# A helical minibinder against a DUF1878 family protein

The binder covers a long, mostly hydrophobic stretch of helical surface on a DUF1878 family protein from Planococcaceae. Its first helix lies across the target's N-terminal and C-terminal regions, and its second helix meets the middle of the target chain. Nothing here is measured: the structures are predictions, and every binding outcome is inferred from them.

Target sequence: MVREFQKVMNELVERRIEEVINSKEFVSYNEILDHDLDEKLKQLKQFDSDEAKMNALSDLKDNIFEQVFSQTNIAYKTGFNDAFILAVDMFVMPKKI

Starting binder, 71 residues: SFFSFFSFFLFYYLYLFLKKFNEKMEEKALKRVRETNGDDPEVIKLVKSVFKPGEEYSEKLVEKSFKKLTS

Predicted starting complex, target first:
């Protein structure tokens, strides 16, 4: 029973996440972040010194943190709206027939 | 009670959404790392540290909470 509920919730959430990540808004935004990530990764290929390597790794870390914060903000807003609408629809305003 | 189910559903959906979304984003980031830098363990470790969690621990806590709520 707990596994059945978790299974249904997992499938619902997976479907909704796929819709978000394939949306025009997210795809357009993510292309910018992916490009910046690719540039940072290319900077890691060769270094003249340990200091240059440490600076490049720090830049990569900052880039990834910024991406996570931005994407998590989108995910939090979307997930909260979904959860609230579903909870209201199920418990407060059931479908009229 | 009604408020318990409403709050649990809201929290569980949001928790699950954020967890799985973060997993998807980590998967995409690691794929890009492997395409550009191969299996560089320092870069892979850095990426994983940003997406880090206690995810397994949190999942078990949610499962235990759900069982108590429904028992």
């Amino acid at each position: 029973m707990v596994r059945e509920f978790q299974k249904v919730m997992n499938e619902l959430v997976e479907r909704r996440i796929e819709e978000v990540i394939n949306s025009k808004e997210f795809v357009s935004y993510n292309e910018i972040l992916d490009h910046d990530l690719d540039e940072k990764l290319k900077q890691l290929k060769q270094f003249d010194s340990d200091e240059a390597k440490m600076n490049a790794l720090s830049d990569l870390k900052d880039n990834i943190f910024e991406q996570v914060f931005s994407q998590t903000n989108i995910a939090y807003k979307t997930g909260f709206n979904d959860a609230f609408i579903l909870a209201v629809d199920m418990f407060v305003m059931p479908k009229k027939i | 009670s009604f408020f318990s189910f409403f709050s649990f559903f809201l929290f569980y959906y949001l928790y699950l959404f954020l967890k799985k979304f973060n997993e998807k984003m980590e998967e995409k980031a690691l794929k890009r790392v492997r395409e550009t830098n191969g299996d560089d363990p320092e870069v892979i470790k850095l990426v994983k540290s940003v997406f880090k969690p206690g995810e397994e621990y949190s999942e078990k806590l949610v499962e235990k909470s759900f069982k108590k709520l429904t028992s």

Each trial is compared with the parent sequence, the best design up to that point. Substituted residues belong to the binder, and the residues they touch belong to the target.

## The middle of the first helix

Trial 1 puts isoleucine in place of Leu14, which rests on the target's Tyr76, Gly79 and Phe80, and valine in place of Leu16, which meets Met9, Asn10 and Val13. Predicted affinity is lower. Ile14 keeps only Tyr76 and Val16 only Val13, suggesting that these β-branched side chains lack leucine's reach.

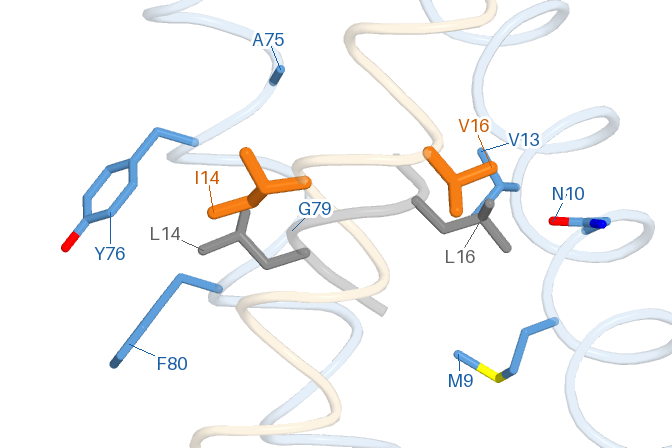
Substitutions at binder Leu14 and Leu16 near target Val13, Tyr76 and Phe80, with old side chains gray, new ones orange and target residues blue. These views use one predicted model apiece and draw its polar contacts as dashes; the description keeps to bonds found in a majority of the models.

Trial 2 has isoleucine in place of Leu10, against the target's Phe80, Ala83 and Phe84, and methionine in place of Lys20, which touches Asn10 and Val13 and forms a salt bridge with Glu14. The design is predicted to bind more tightly and becomes the parent sequence. Ile10 adds Ala87, while Met20 lies against Val13 and Glu14. Better hydrophobic packing may outweigh the lost salt bridge.

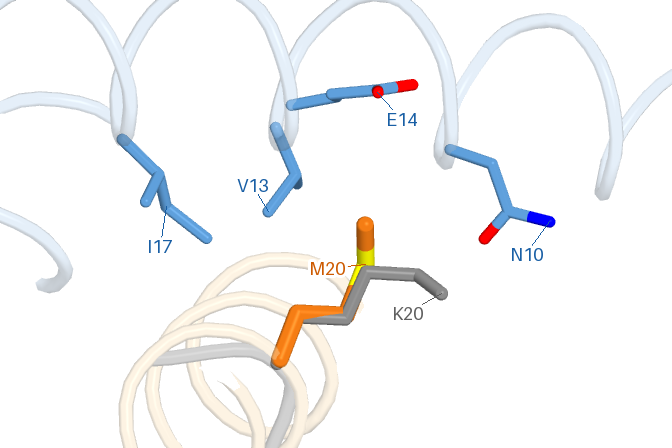
Methionine in place of Lys20, with target Asn10, Val13, Glu14 and Ile17.

## Around the turn and along the flanks

In trial 3, isoleucine in place of Thr36, which touches the target's Leu41, accompanies tyrosine in place of Phe51, which touches Ile64 and Val68. The pair is predicted to be beneficial, and both are carried forward. Ile36 retains a backbone hydrogen bond to Lys45 and extends to Asp38 and Lys42, plausibly burying more surface. Tyr51 has the same partners as before.

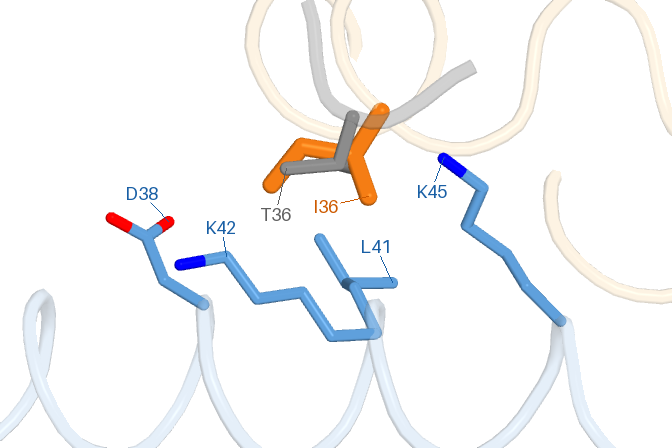
Isoleucine in place of Thr36, with target Asp38, Leu41, Lys42 and Lys45.

Binder Met25 sits against the target's Ile21, Phe26 and Gln71, and Arg32 pairs with Asp38. With arginine in place of Met25 and lysine in place of Arg32, trial 4 is expected to be a weaker binder. Lys32 preserves the salt bridge. Arg25 hydrogen-bonds to Gln71 but leaves Ile21, and its charge probably suits this nonpolar patch poorly.

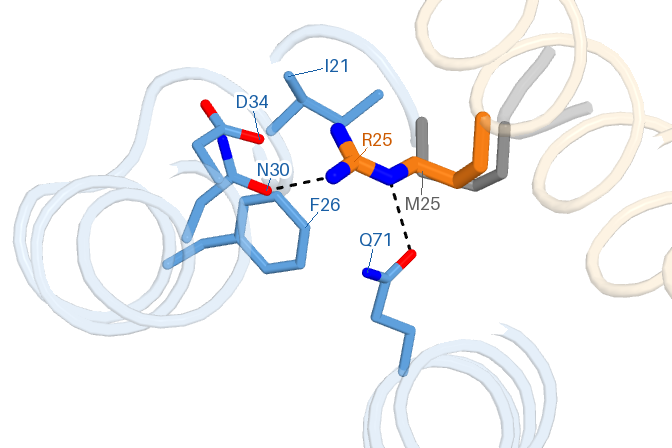
Arginine in place of Met25, with target Ile21, Phe26 and Gln71.

## The central groove and its edges

Binder Tyr13 lies between target helices, touching Met9, Leu12, Val13, Gly79, Ala83 and Leu86 and hydrogen-bonding to Asp82. Phe17 spans Val13, Arg16, Ile17, Ala75, Thr78 and Gly79. Trial 5 uses phenylalanine in place of Tyr13 and asparagine in place of Phe17, and predicted affinity is lower. The hydrogen bond disappears, and small, polar Asn17 reaches only Val13 and Gly79, probably leaving the groove underfilled.

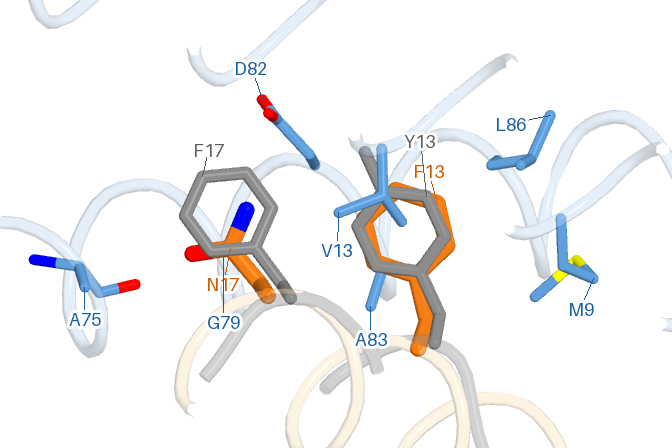
Substitutions at binder Tyr13 and Phe17, with target Val13, Ala75, Gly79 and Asp82.

Trial 6 introduces methionine in place of Leu16, beside the target's Met9, Asn10 and Val13, and lysine in place of Tyr51, beside Ile64 and Val68. It is predicted to bind more weakly. Met16 only grazes the surface and Lys51 finds no lasting partner, so lost packing at either site could be responsible.

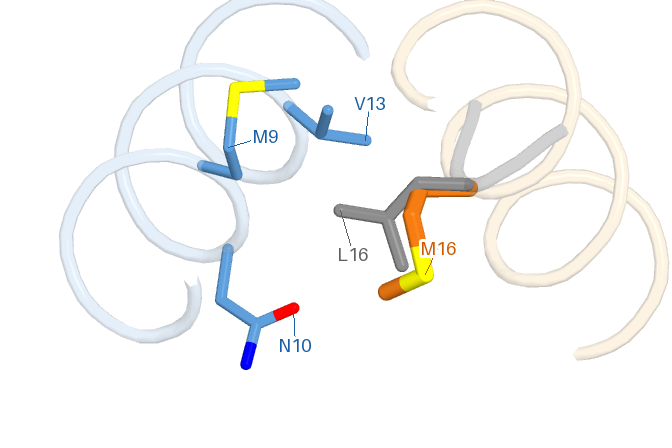
Methionine in place of Leu16, with target Met9, Asn10 and Val13.

Trial 7 combines valine in place of Ile10, which covers the target's Phe80, Ala83, Phe84 and Ala87, with threonine in place of Ser65, which just brushes Tyr76. The change is predicted to be neutral and is not kept. Val10 gives up Phe84 and Ala87, while Thr65 hydrogen-bonds to Tyr76 and meets Phe80. The effects may cancel.

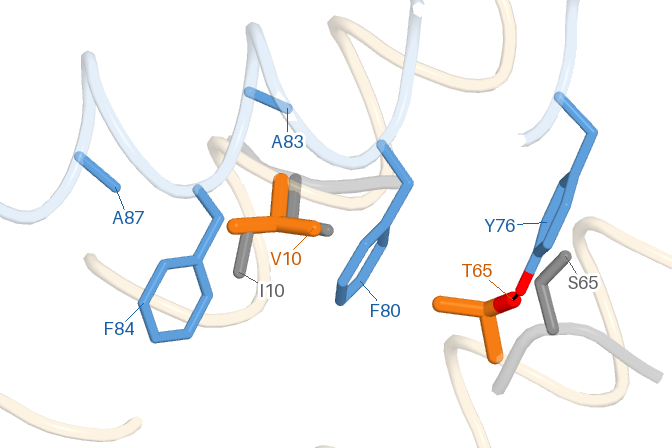
Substitutions at binder Ile10 and Ser65, with target Tyr76, Phe80, Phe84 and Ala87.

Trial 8 removes hydroxyl groups, with phenylalanine in place of both Tyr13, the partner of target Asp82, and Tyr51, over Ile64 and Val68. Predicted affinity is lower. Phe13 loses the hydrogen bond along with Leu12 and Gly79, and Phe51 loses Ile64. Either loss could account for the result.

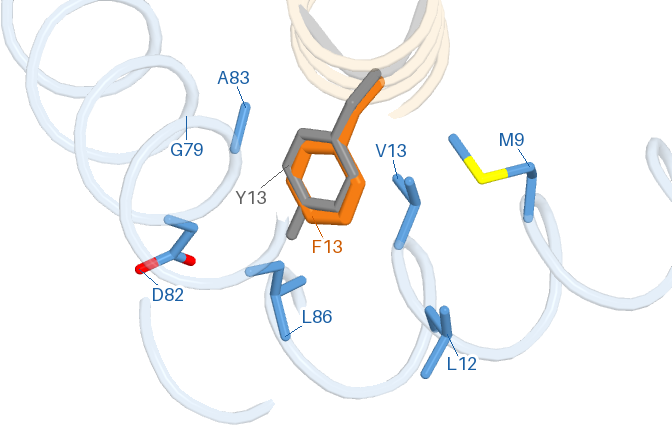
Phenylalanine in place of Tyr13, with target Leu12, Gly79 and Asp82.

Trial 9 pairs phenylalanine in place of Tyr13, again at target Asp82, with lysine in place of Met20, which touches Val13 and Glu14. This design is expected to be a much weaker binder. The binder shifts: Phe13 moves into the site that held Phe17, and Lys20 forms salt bridges with Glu14 and Glu18. The displaced helix probably fits the groove less well.

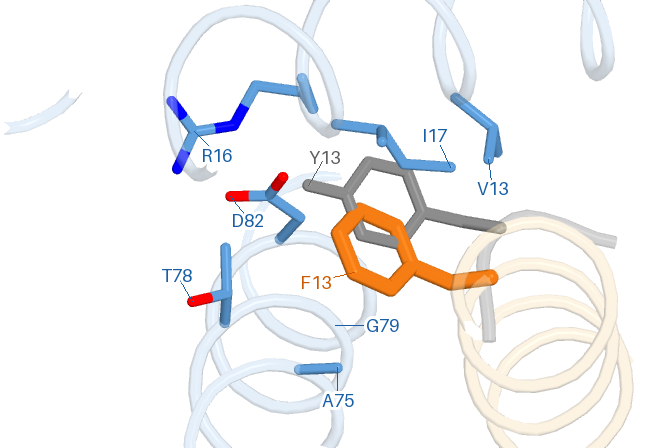
Phenylalanine in place of Tyr13, with the old binder overlaid on the new pose, near target Val13, Arg16, Ile17 and Ala75.

## The hydrophobic face of the first helix

Binder Phe9 touches the target's Met9, Leu86, Ala87, Met90 and Phe91, while Met25 covers Ile21, Phe26 and Gln71. Trial 10, with methionine in place of Phe9 and leucine in place of Met25, is predicted to bind more weakly. The new methionine gains target Phe5 but leaves Leu86, Ala87 and Phe91, and Leu25 keeps only Gln71. Shape appears to matter as well as hydrophobicity.

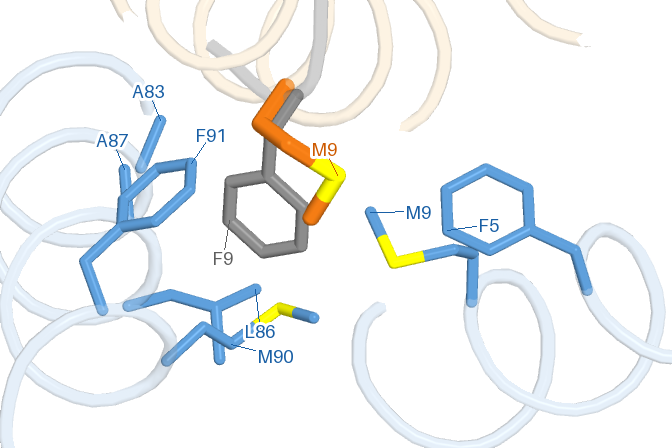
Methionine in place of Phe9, with target Phe5, Leu86, Met90 and Phe91.

Trial 11 brings tyrosine in place of Ile10, near the target's Phe80, Phe84 and Ala87, and tryptophan in place of Leu14, on Tyr76, Gly79 and Phe80. Together they are predicted to be deleterious. Trp14 hydrogen-bonds to the Tyr76 backbone, but Tyr10 loses Ala87, and binder Phe6 separates from Phe84 and Val88. The bulky rings may prop the helix away from the surface.

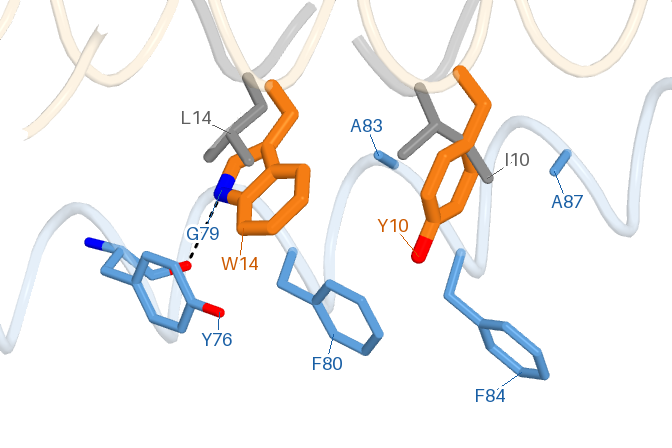
Substitutions at binder Ile10 and Leu14, with target Tyr76, Phe80 and Phe84.

Trial 12 has leucine in place of both Phe2, on the target's Phe91 and Val92, and Asn37, which touches Leu41 and hydrogen-bonds to its backbone. Predicted affinity is about the same, so the parent sequence stays. Leu2 keeps only Phe91. Leu37 exchanges the hydrogen bond for contact with Leu44 and Lys45, perhaps an even trade.

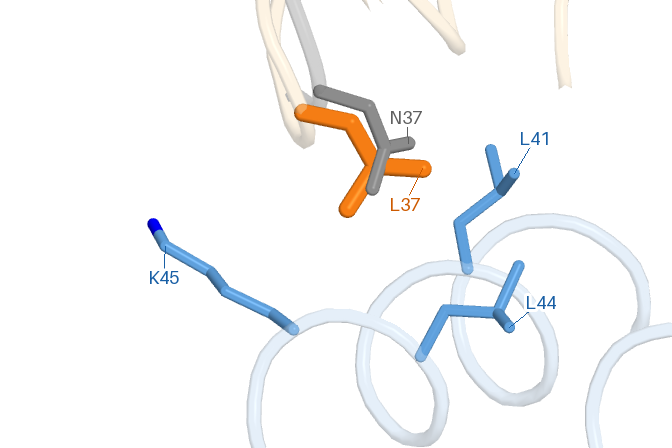
Leucine in place of Asn37, with target Leu41, Leu44 and Lys45.

Trial 13 places methionine in place of Phe9 and histidine in place of Tyr13, whose rings both touch the target's Met9 and Leu86. The result is expected to be a weaker binder. Neither replacement reaches Leu86, and His13 hydrogen-bonds to the Gly79 backbone instead of Asp82. These side chains probably fill the groove less completely.

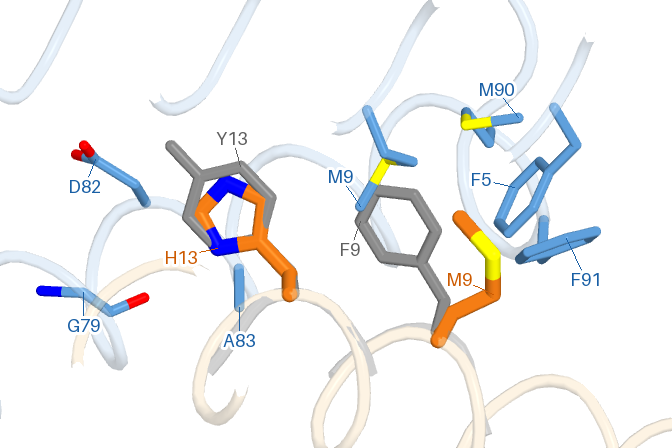
Substitutions at binder Phe9 and Tyr13, with target Met9, Gly79, Asp82 and Phe91.

## The periphery and the Asp82 site

Trial 14 joins leucine in place of Phe2, on the target's Phe91 and Val92, with valine in place of Pro53, which has no consistent partner. Predicted affinity is higher, and both substitutions enter the parent sequence. Leu2 again keeps only Phe91, while Val53 reaches Phe65. Since Leu2 also appeared in the neutral trial 12, Val53 is the likelier contributor, though it is never tested alone.

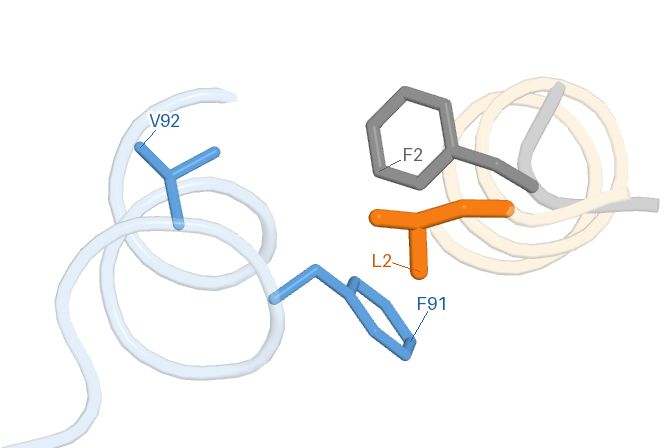
Leucine in place of Phe2, with target Phe91 and Val92.

Trial 15 uses alanine in place of Tyr13, in the groove by target Asp82, and phenylalanine in place of Leu61, against Tyr76. It is predicted to bind far more weakly. Phe61 adds Thr72, but Ala13 touches only Ala83. Removing the ring likely leaves a cavity at the center of the interface.

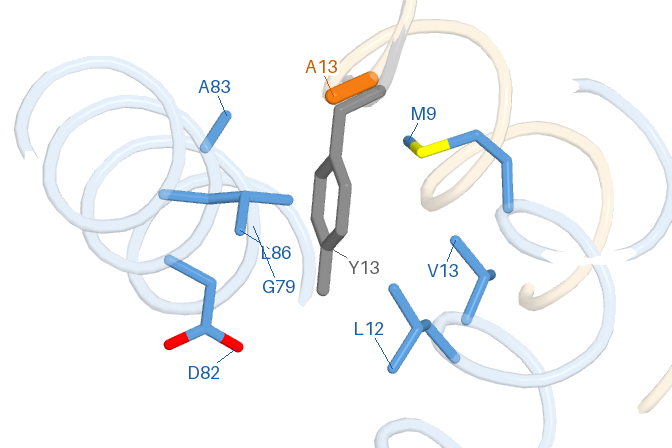
Alanine in place of Tyr13, with target Met9, Val13, Asp82, Ala83 and Leu86.

Binder Arg32 pairs with the target's Asp38, and Asn37 bonds to the Leu41 backbone. Trial 16, with lysine in place of Arg32 and leucine in place of Asn37, is predicted to be neutral and is not adopted. Lys32 holds the salt bridge and touches Leu37 and Leu41, while the new leucine trades its hydrogen bond for Leu44 and Lys45. This region seems tolerant.

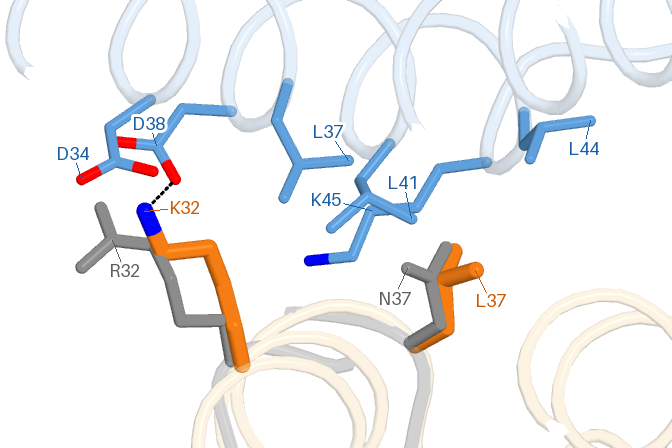
Substitutions at binder Arg32 and Asn37, with target Asp38, Leu41, Leu44 and Lys45.

Trial 17 has lysine in place of Phe8, which makes no stable contact, and phenylalanine in place of Tyr13, the partner of target Asp82. Predicted affinity is essentially unchanged, and the parent sequence stands. Lys8 stays clear of the target. Phe13 loses the hydrogen bond but still meets Val13, Asp82, Ala83 and Leu86. The contacts do not explain why the loss is tolerated here.

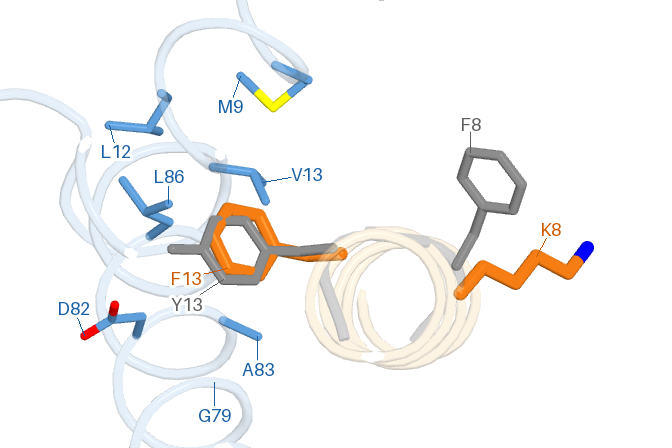
Substitutions at binder Phe8 and Tyr13, with target Val13, Asp82, Ala83 and Leu86.

## The whole interface

The best design comes from trial 14 and carries Leu2, Ile10, Met20, Ile36, Tyr51 and Val53. Its interface is confidently modelled, and it is predicted to bind much more tightly than the starting binder.

Final sequence: SLFSFFSFFIFYYLYLFLKMFNEKMEEKALKRVREINGDDPEVIKLVKSVYKVGEEYSEKLVEKSFKKLTS

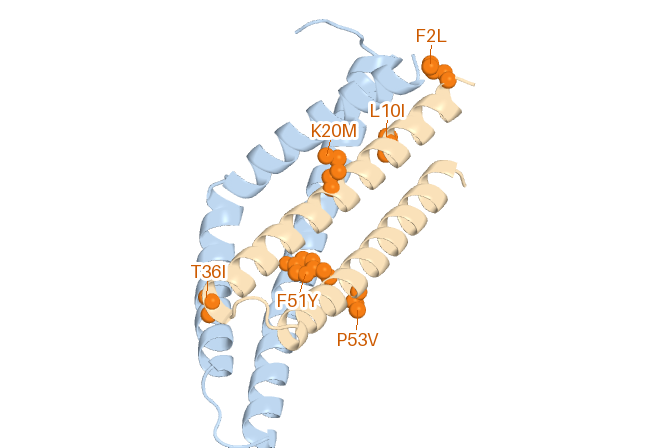
The final complex, with the target pale blue, the binder pale orange and side chains that differ from the start as orange spheres.

The predictions favor aromatic rings at binder positions 9, 13 and 17, filling the groove between the target's Met9 to Ile17 and Ala75 to Phe91. Tyrosine is the safest choice at 13, although its hydrogen bond to Asp82 may be dispensable. Alongside, they favor medium-sized hydrophobic side chains: isoleucine at 10, leucine at 14 and 16, and methionine at 20 and 25. Farther out, the favored design has isoleucine at 36 against target Leu41, tyrosine at 51 over Ile64 and Val68, and valine at 53 against Phe65.

Because the substitutions come in pairs, each individual preference is an inference. The predictions argue against small residues in the central groove, large rings at 10 and 14 together, and charged side chains on the nonpolar patches under 25 and 51.